Side-chain replacements in a minibinder against a transglycosylase

The target is a transglycosylase from unclassified Caudoviricetes.

Target sequence: MDKMRLSCDVCHKGFVLADIKTEIMEDDITIEHGYLKCPHCGHVYTVYYADVEYRQNINRFTELQDELHKLKGVCKRKKYMTADDFKLAYNAESKAREIMDEQKRISSKNKMITAKYKERYEGEPVCQK

Starting binder sequence: QEEEEEENLDPEEFREIMKEAFNIIVSFLSSENGDGEVISLSFLVKLLQSFFDESLAFVYKRRKKGGSGKKEIERRARIIIRRARR

The predicted pose of the binder on its target:
């Protein structure tokens, strides 16, 4: 398997990425920090912070994806569609849009969760003292 | 039904899903990028964040259901990569 070659934005040295790193935050064992780290200068690049709510949101998103999959199966293509067939397809499509809208709200919540912890653990302004 | 019936994703299982998602996007980016291009860490982080925010559920479903859904994961990864390069 070919490996991806990367460069650090801080020290500009090249390397091959091995793995994403994770750590549990010392002040709250329910919070996990996922990050990449330059092996040369040690600079940390945050990918995510996840708490209990973040993980619950992933589970909920997945449940909605299962429902969405079932609805898309209901909209099977037929060579000859009756008026009732069109009504069923319209109702399934409407419900699918509602589900997709909810999934977008869930994703936004998880973006906000990570942003909150980035601010908490990394957002201490060095220049704004 | 009660919200307390919602299953909490086990932290260890969650971590495995995140590692799998990381490997998928890295492998796909490597195949799209070929052998010669060097990618900045900041760009990779941007891709991973987008992929986690929008597509992590597909990785979770693939783990739970077996290998089905690989094409959908790759399609979403390609969209995210193209968007990030703009």
């Amino acid at each position: 398997m070919d490996k991806m070659r990367l460069s650090c934005d801080v020290c500009h040295k090249g390397f091959v990425l091995a793995d994403i790193k994770t750590e549990i935050m010392e002040d709250d064992i329910t919070i996990e920090h996922g990050y990449l780290k330059c092996p040369h200068c040690g600079h940390v690049y945050t990918v995510y912070y996840a708490d209990v709510e973040y993980r619950q949101n992933i589970n909920r998103f997945t449940e909605l994806q299962d429902e969405l999959h079932k609805l898309k199966g209901v909209c099977k293509r037929k060579k000859y569609m009756t008026a009732d067939d069109f009504k069923l397809a319209y109702n399934a499509e409407s419900k699918a849009r509602e589900i997709m809208d909810e999934q977008k709200r869930i994703s936004s919540k998880n973006k906000m969760i990570t942003a909150k912890y980035k601010e908490r653990y990394e957002g201490e302004p060095v220049c704004q003292k | 039904q009660e919200e307390e019936e919602e299953e909490n994703l086990d932290p260890e299982e969650f971590r495995e899903i995140m590692k799998e998602a990381f490997n998928i996007i890295v492998s796909f980016l490597s195949s799209e990028n070929g052998d010669g291009e060097v990618i900045s860490l900041s760009f990779l982080v941007k891709l991973l964040q987008s992929f986690f925010d929008e597509s992590l559920a597909f990785v979770y479903k693939r783990r739970k259901k077996g290998g089905s859904g690989k094409k959908e994961i790759e399609r979403r990864a390609r969209i995210i990569i193209r968007r990030a390069r703009r």

All structures and binding changes described here are computational predictions, not experimental observations.

Glu37Leu + Leu41Glu + Tyr60Lys is predicted to bind less well than its parent, the starting design. Binder Leu41, at the start of the second helix, lies against target Phe15, Leu36 and Tyr45. Glutamate occupies the same site but loses a backbone hydrogen bond to target Asp9, and burying a carboxylate among nonpolar groups is probably costly. Binder positions 37 and 60 keep their contacts, although their share in the outcome cannot be separated.

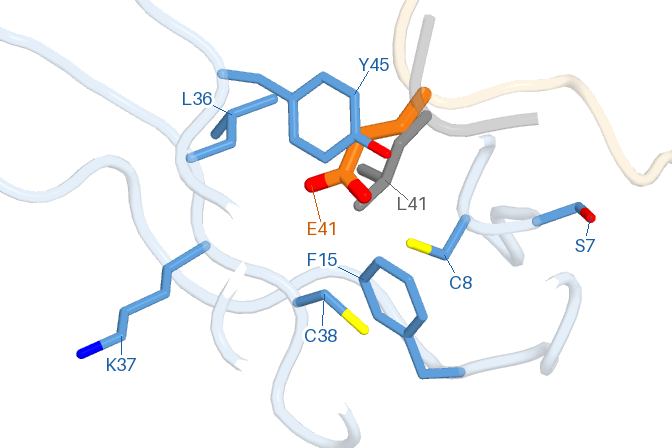
Leu41Glu beside target Phe15, Leu36 and Tyr45, with the old side chain gray, the new one orange and target residues blue. In every panel, a dashed line is a polar contact in that particular model; a bond that most other predictions lack is treated as absent in the text.

Introducing Leu9Phe + Phe52Ser + Phe58Tyr into the binder lowers its predicted affinity. In the second helix, Phe52 covers target Val47 and Tyr48, which serine cannot reach, and Tyr58 fails to keep the contact with target Gln65. Loop residue 9 stays on target Arg55 but exchanges Ile58 for Asn59. Lost nonpolar packing is a plausible cause.

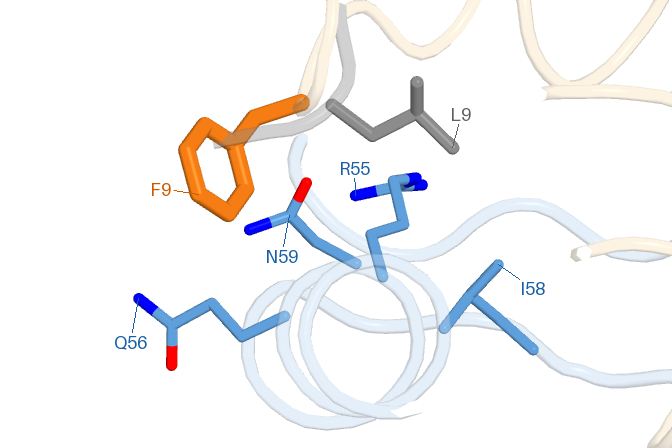
Leu9Phe near target Arg55, Ile58 and Asn59.

Calculations indicate that Asn8Lys + Val38Glu + Ser40Asn is neutral toward complex formation, and the parent is retained. All three replacements lie in loops. Lys8 trades a hydrogen bond to target Gln56 for a salt bridge with Glu63, Glu38 pairs with target Arg5 but leaves Leu6, and Asn40 hydrogen-bonds to target Ser7. The new polar interactions may only repay the lost contacts and the cost of displacing water.

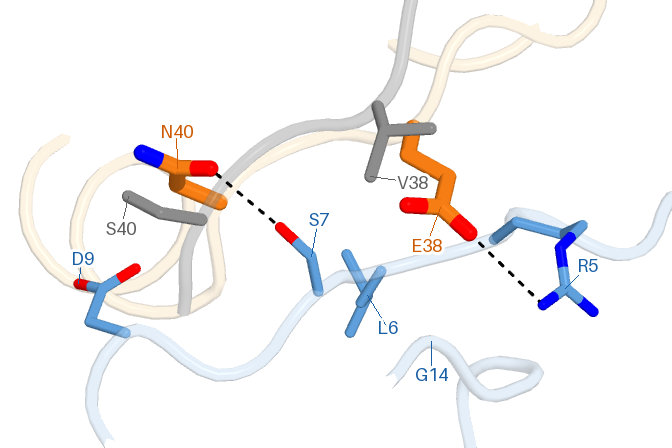
Val38Glu and Ser40Asn alongside target Arg5, Leu6 and Ser7.

The Leu29Phe + Ile39Glu + Ala57Ile mutant is expected to bind less avidly than the parent. Binder loop residue 39 still pairs its backbone with the target strand at Arg5 and Ser7, but glutamate gives up the hydrophobic contacts of isoleucine with target Met4 and Leu6, a likely source of the loss. Binder Phe29 remains on target Met4, while Ile57 reaches target Gln65 as binder Phe58 leaves it.

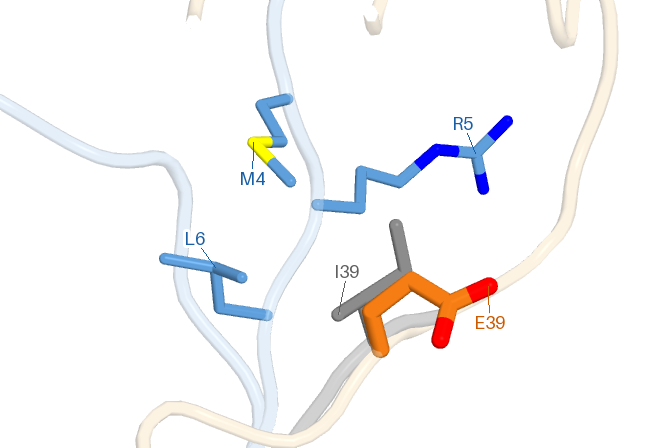
Ile39Glu next to target Met4, Arg5 and Leu6.

For the Glu7Asp + Val45Ala mutant, modelled binding is about unchanged, and neither replacement is kept. Asp7 loses a backbone hydrogen bond to target Asn59 and approaches the like charge of Glu63, while Ala45 only grazes target Tyr45 and Val47, on which valine rested. New contacts of binder Leu41 with target Leu6 and of binder Ser42 with target Tyr45 may compensate.

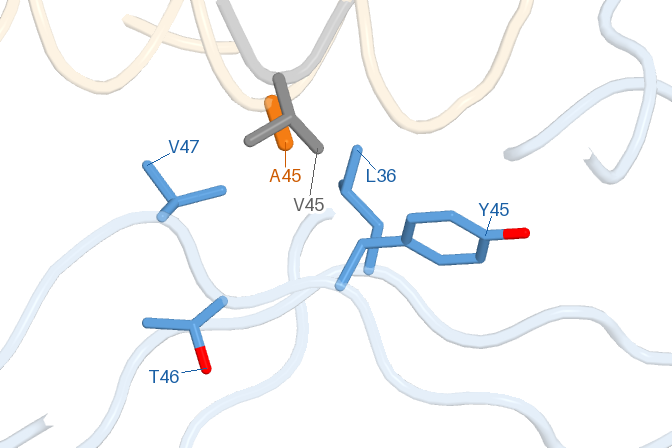
Val45Ala facing target Leu36, Tyr45 and Val47.

The prediction for Ala57Gly + Lys61Tyr is that binding improves. Both positions lie in the second helix, opposite a target helix. Gly57 exchanges the packing of alanine on target Phe61 and Thr62 for a backbone hydrogen bond to Thr62. Tyr61 gives up the salt bridge between lysine and target Asp66 but spreads across target Thr62, Gln65 and Asp66. Binder Phe58 and Tyr60 also gain contacts with target Phe61 and Ile58, respectively, suggesting that the helices fit more closely. Neither replacement can be credited alone, and the double mutant becomes the parent.

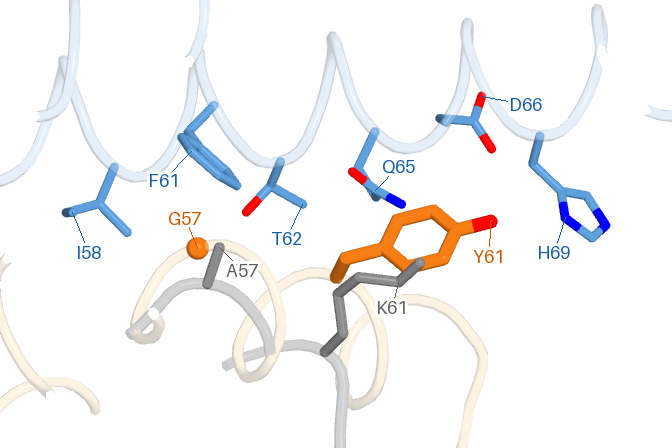
Lys61Tyr and Ala57Gly opposite target Phe61, Thr62, Gln65 and Asp66.

Introducing Val38Trp + Tyr61Thr into this parent reduces its computed affinity. Threonine appears too short to cover target Thr62, Gln65 and Asp66 as the tyrosine ring does. In the binder loop, the bulky Trp38 stays on target Arg5 and Leu6 but shifts from Ser7 to Gly14, which may also contribute.

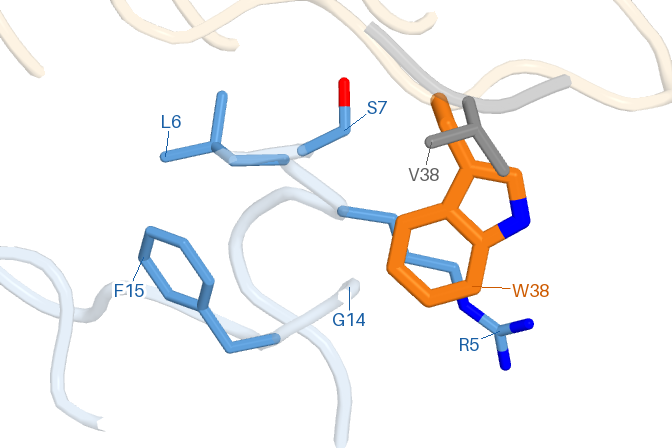
Val38Trp beside target Arg5, Leu6, Ser7 and Gly14.

Calculations indicate that Leu56Tyr + Phe58Thr disfavors complex formation. Tyr56 meets target Ile58 as leucine does, whereas Thr58 largely withdraws from target Phe61 and Gln65. The hydrogen bond from binder Gly57 to target Thr62 also disappears, so the pair may disturb how the two helices sit together.

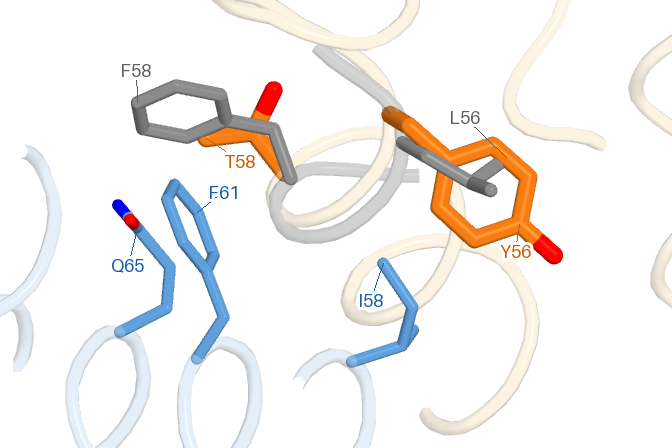
Phe58Thr and Leu56Tyr with target Ile58, Phe61 and Gln65.

The Phe58His + Tyr60Leu mutant is expected to bind much as the parent does and is not carried forward. His58 keeps target Phe61 but loses Gln65, and Leu60 keeps target Thr62 but loses Ile58. Either these contacts matter little, or a new hydrogen bond from binder Ser30 to the backbone of target Met4 offsets them.

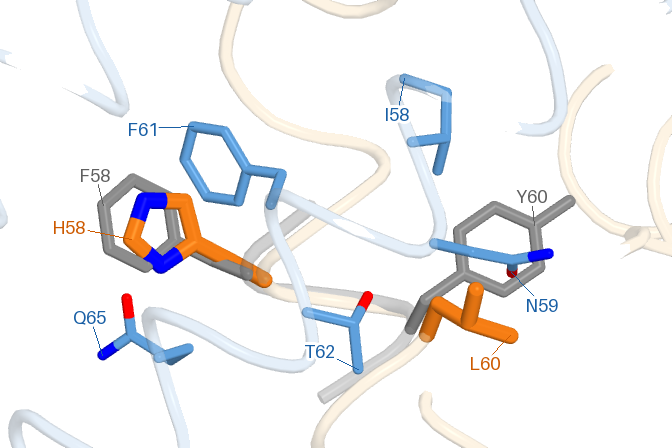
Tyr60Leu and Phe58His near target Ile58, Phe61, Thr62 and Gln65.

For the Leu41Ala + Asp53Asn + Phe58Ala mutant, predicted binding deteriorates. Ala41 preserves the backbone hydrogen bonds and touches target Leu6 and Tyr45, but no longer reaches Phe15 or Leu36. Nearby, binder Leu44 loses target Met4 and Leu36. Asn53 makes the same contacts as aspartate, and Ala58 loses target Phe61. An underfilled hydrophobic site around binder position 41 is a reasonable explanation.

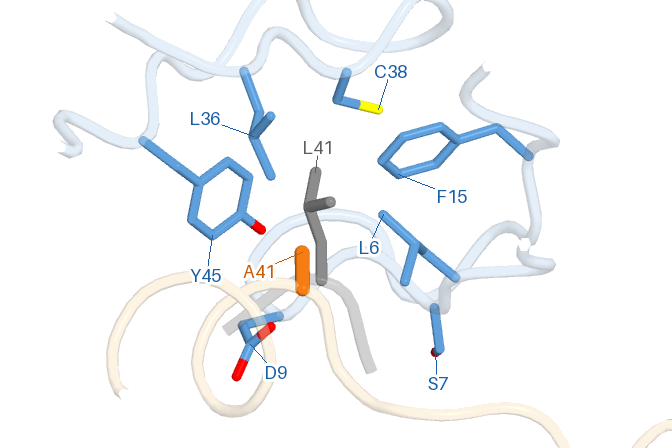
Leu41Ala among target Leu6, Phe15, Leu36 and Tyr45.

The computed result for Phe14Tyr + Val26Ile + Leu56Trp is weaker binding. Phe14, in the first helix, nestles among target Glu32, Tyr48, Ala50, Tyr54 and Arg55. Tyrosine retains only Tyr54 and Arg55, suggesting that the site has little room for a hydroxyl. Binder Ile26 also loses target Leu17, and Trp56 adds bulk without reaching beyond target Ile58, so the cause may be shared.

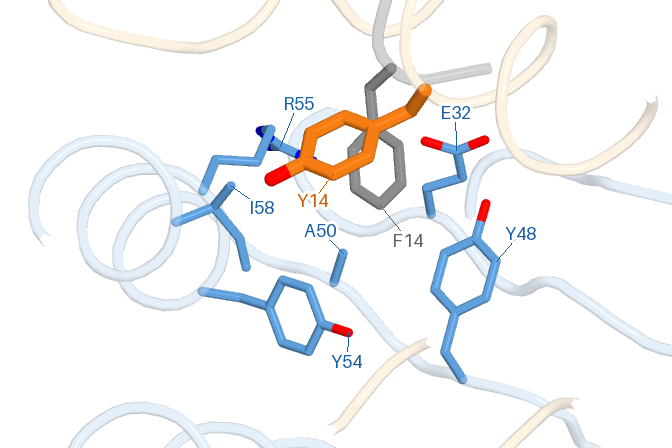
Phe14Tyr among target Glu32, Tyr48, Ala50, Tyr54 and Arg55.

Introducing Leu41His + Leu48Tyr lowers the predicted affinity sharply. His41 remains among target Phe15, Leu36 and Tyr45 and adds Leu6, but loses the backbone hydrogen bond to target Asp9. Binder Tyr48 rests on target Val47 as leucine does. These modest contact changes do not explain the size of the loss, which may come from burying polar groups at two hydrophobic positions.

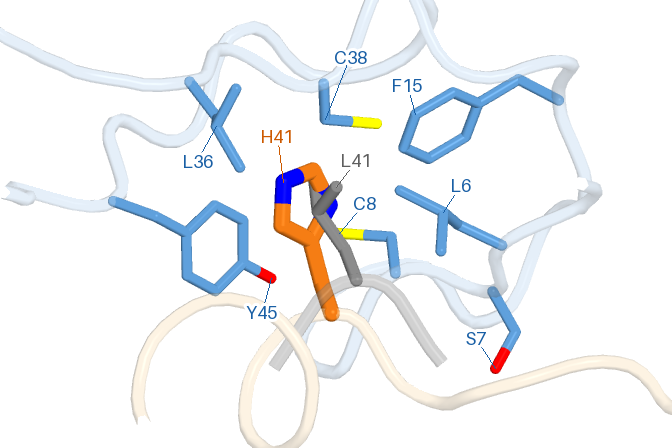
Leu41His with target Leu6, Phe15, Leu36 and Tyr45.

By calculation, Phe52Trp + Tyr61His neither favors nor disfavors the complex, and the parent stands. Trp52 still covers target Val47 and Tyr48, while His61 keeps target Thr62, Gln65 and Asp66 and extends to His69. Both binder positions seem to accept another aromatic ring, whereas small polar residues there appeared in mutants predicted to bind less well.

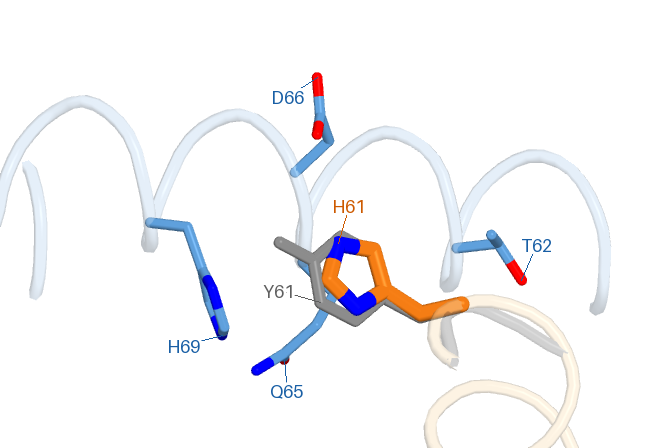
Tyr61His opposite target Thr62, Gln65, Asp66 and His69.

The Asn8Tyr + Leu29Ile mutant is predicted to bind about as avidly as the parent and is set aside. Tyr8 preserves the hydrogen bond to target Gln56 and adds some packing against it, and Ile29 takes the place of leucine on target Met4. Each appears to do the job of the residue it replaces.

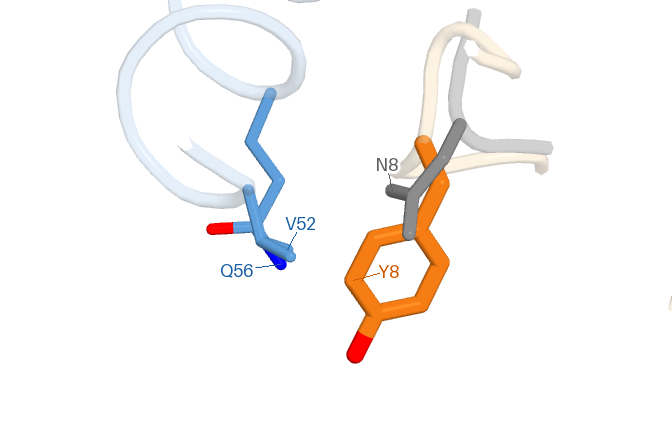
Asn8Tyr near target Val52 and Gln56.

For the Ile39Met + Gln49Leu + Gly57Ser mutant, computed binding holds steady, leaving the parent in place. Unlike glutamate, Met39 maintains the hydrophobic contacts with target Met4 and Leu6 along with the backbone pairing. Leu49 stays on target Val47 but cannot hydrogen-bond to the Thr46 backbone as glutamine does. Ser57 keeps the backbone bond to target Thr62 and touches Phe61, so that bond does not require glycine.

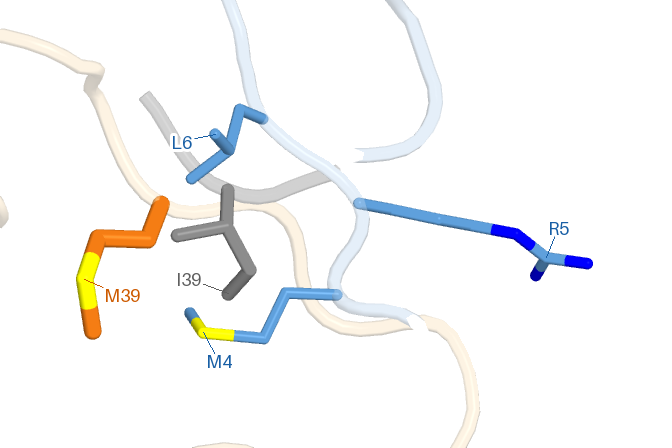
Ile39Met beside target Met4, Arg5 and Leu6.

The prediction for Leu41Val + Asp53Ser + Phe58Ala is little change in binding, and the parent is again retained. Val41 keeps the backbone hydrogen bonds and contacts target Leu6, Phe15 and Tyr45. Ser53 preserves the contacts of aspartate, and binder Glu54 gains a salt bridge with target Lys111. Ala58 scarcely reaches the target, suggesting that the ring there is dispensable. Because the earlier Leu41Ala mutant also carries Phe58Ala, the comparison hints that valine fills a site that alanine cannot, though the two mutants also differ at position 53.

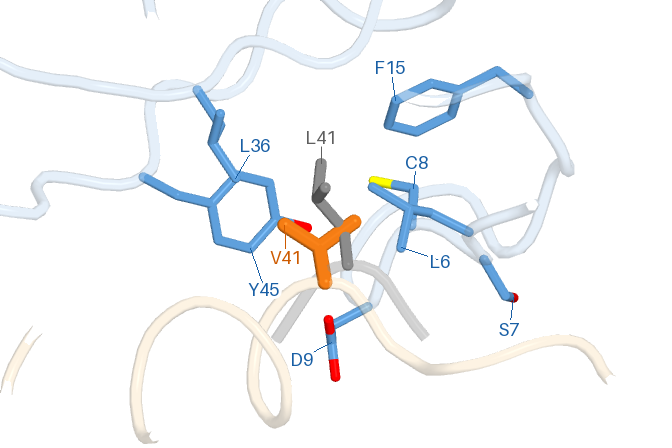
Leu41Val among target Leu6, Phe15, Leu36 and Tyr45.

Introducing Met18Val + Gln49Glu + Tyr60Arg raises the predicted affinity. Val18, in the first helix, keeps target Tyr48 and adds Ile20. Glu49 remains on target Val47 and exchanges the hydrogen bond to the Thr46 backbone for a salt bridge with target Lys118. Arg60 leaves target Ile58, stays on Thr62 and hydrogen-bonds to Asn59. Binder Lys19 also pairs with target Asp19. Broader nonpolar packing and well-matched polar partners may both contribute, and all three replacements pass into the new parent.

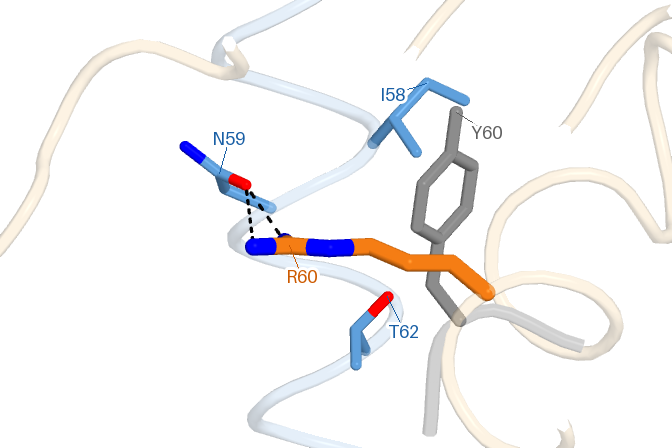
Tyr60Arg next to target Ile58, Asn59 and Thr62.

Calculations indicate that Val38Glu + Asp53Asn leaves complex formation about as favorable as in this parent, and neither replacement is adopted. Glu38 lies along target Arg5, Leu6 and Ser7 as valine does, this time without a salt bridge. Asn53 keeps target Ser107 and Lys111 and adds a hydrogen bond to target Tyr54. Its tolerance here further points to Leu41Ala as the main liability in the earlier mutant containing both.

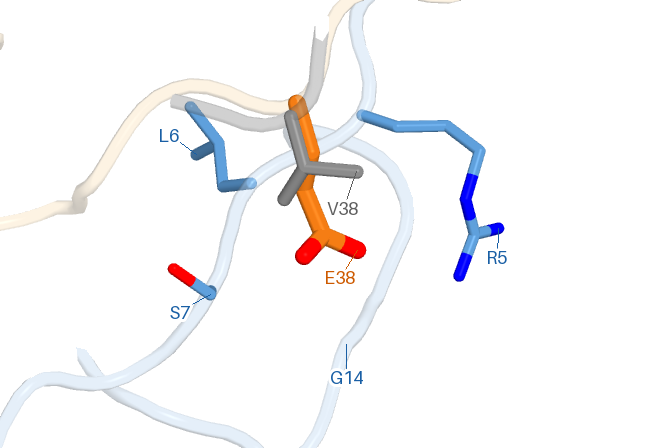
Val38Glu alongside target Arg5, Leu6 and Ser7.

The best design overall carries Met18Val + Gln49Glu + Ala57Gly + Tyr60Arg + Lys61Tyr. It is predicted to bind far better than the starting design, and its interface is modelled with confidence.

Final binder sequence: QEEEEEENLDPEEFREIVKEAFNIIVSFLSSENGDGEVISLSFLVKLLESFFDESLGFVRYRRKKGGSGKKEIERRARIIIRRARR

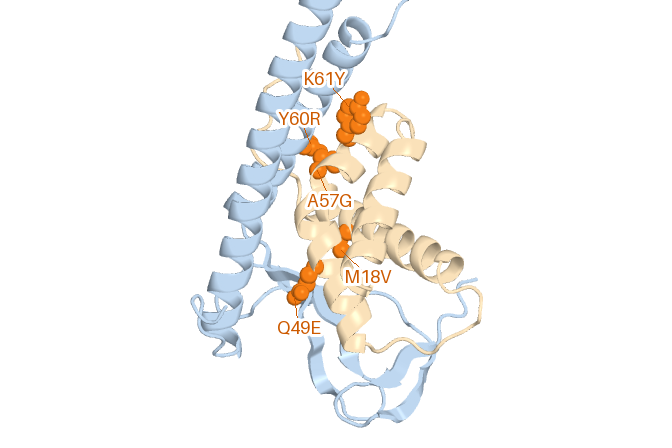
The final complex, with the target pale blue, the binder pale orange and the side chains that differ from the start as orange spheres.

Against this target, the predictions favor a hydrophobic binding face anchored by backbone pairing of binder residues 39 and 41 with target Arg5 and Ser7. Position 39 suits isoleucine or methionine over target Met4 and Leu6, and position 41 suits leucine or valine against target Phe15 and Tyr45. Phenylalanine at binder position 14, leucine at 48 and an aromatic ring at 52 cover the surface around target Val47 and Tyr48. Along the target helix, the models favor leucine at binder position 56, glycine or serine at 57 and tyrosine or histidine at 61. Val18, Glu49 and Arg60 are favored as a set, reaching target Ile20, Lys118 and Asn59, respectively, while binder positions 8, 53 and 58 appear more permissive.

Since every mutant combines replacements, these preferences are inferences. The predictions argue most consistently against a charged, polar or very small side chain at binder position 41, and more tentatively against a charge at 39, tyrosine at 14 or 48, large rings at 38 or 56, and small polar residues at 52 or 61.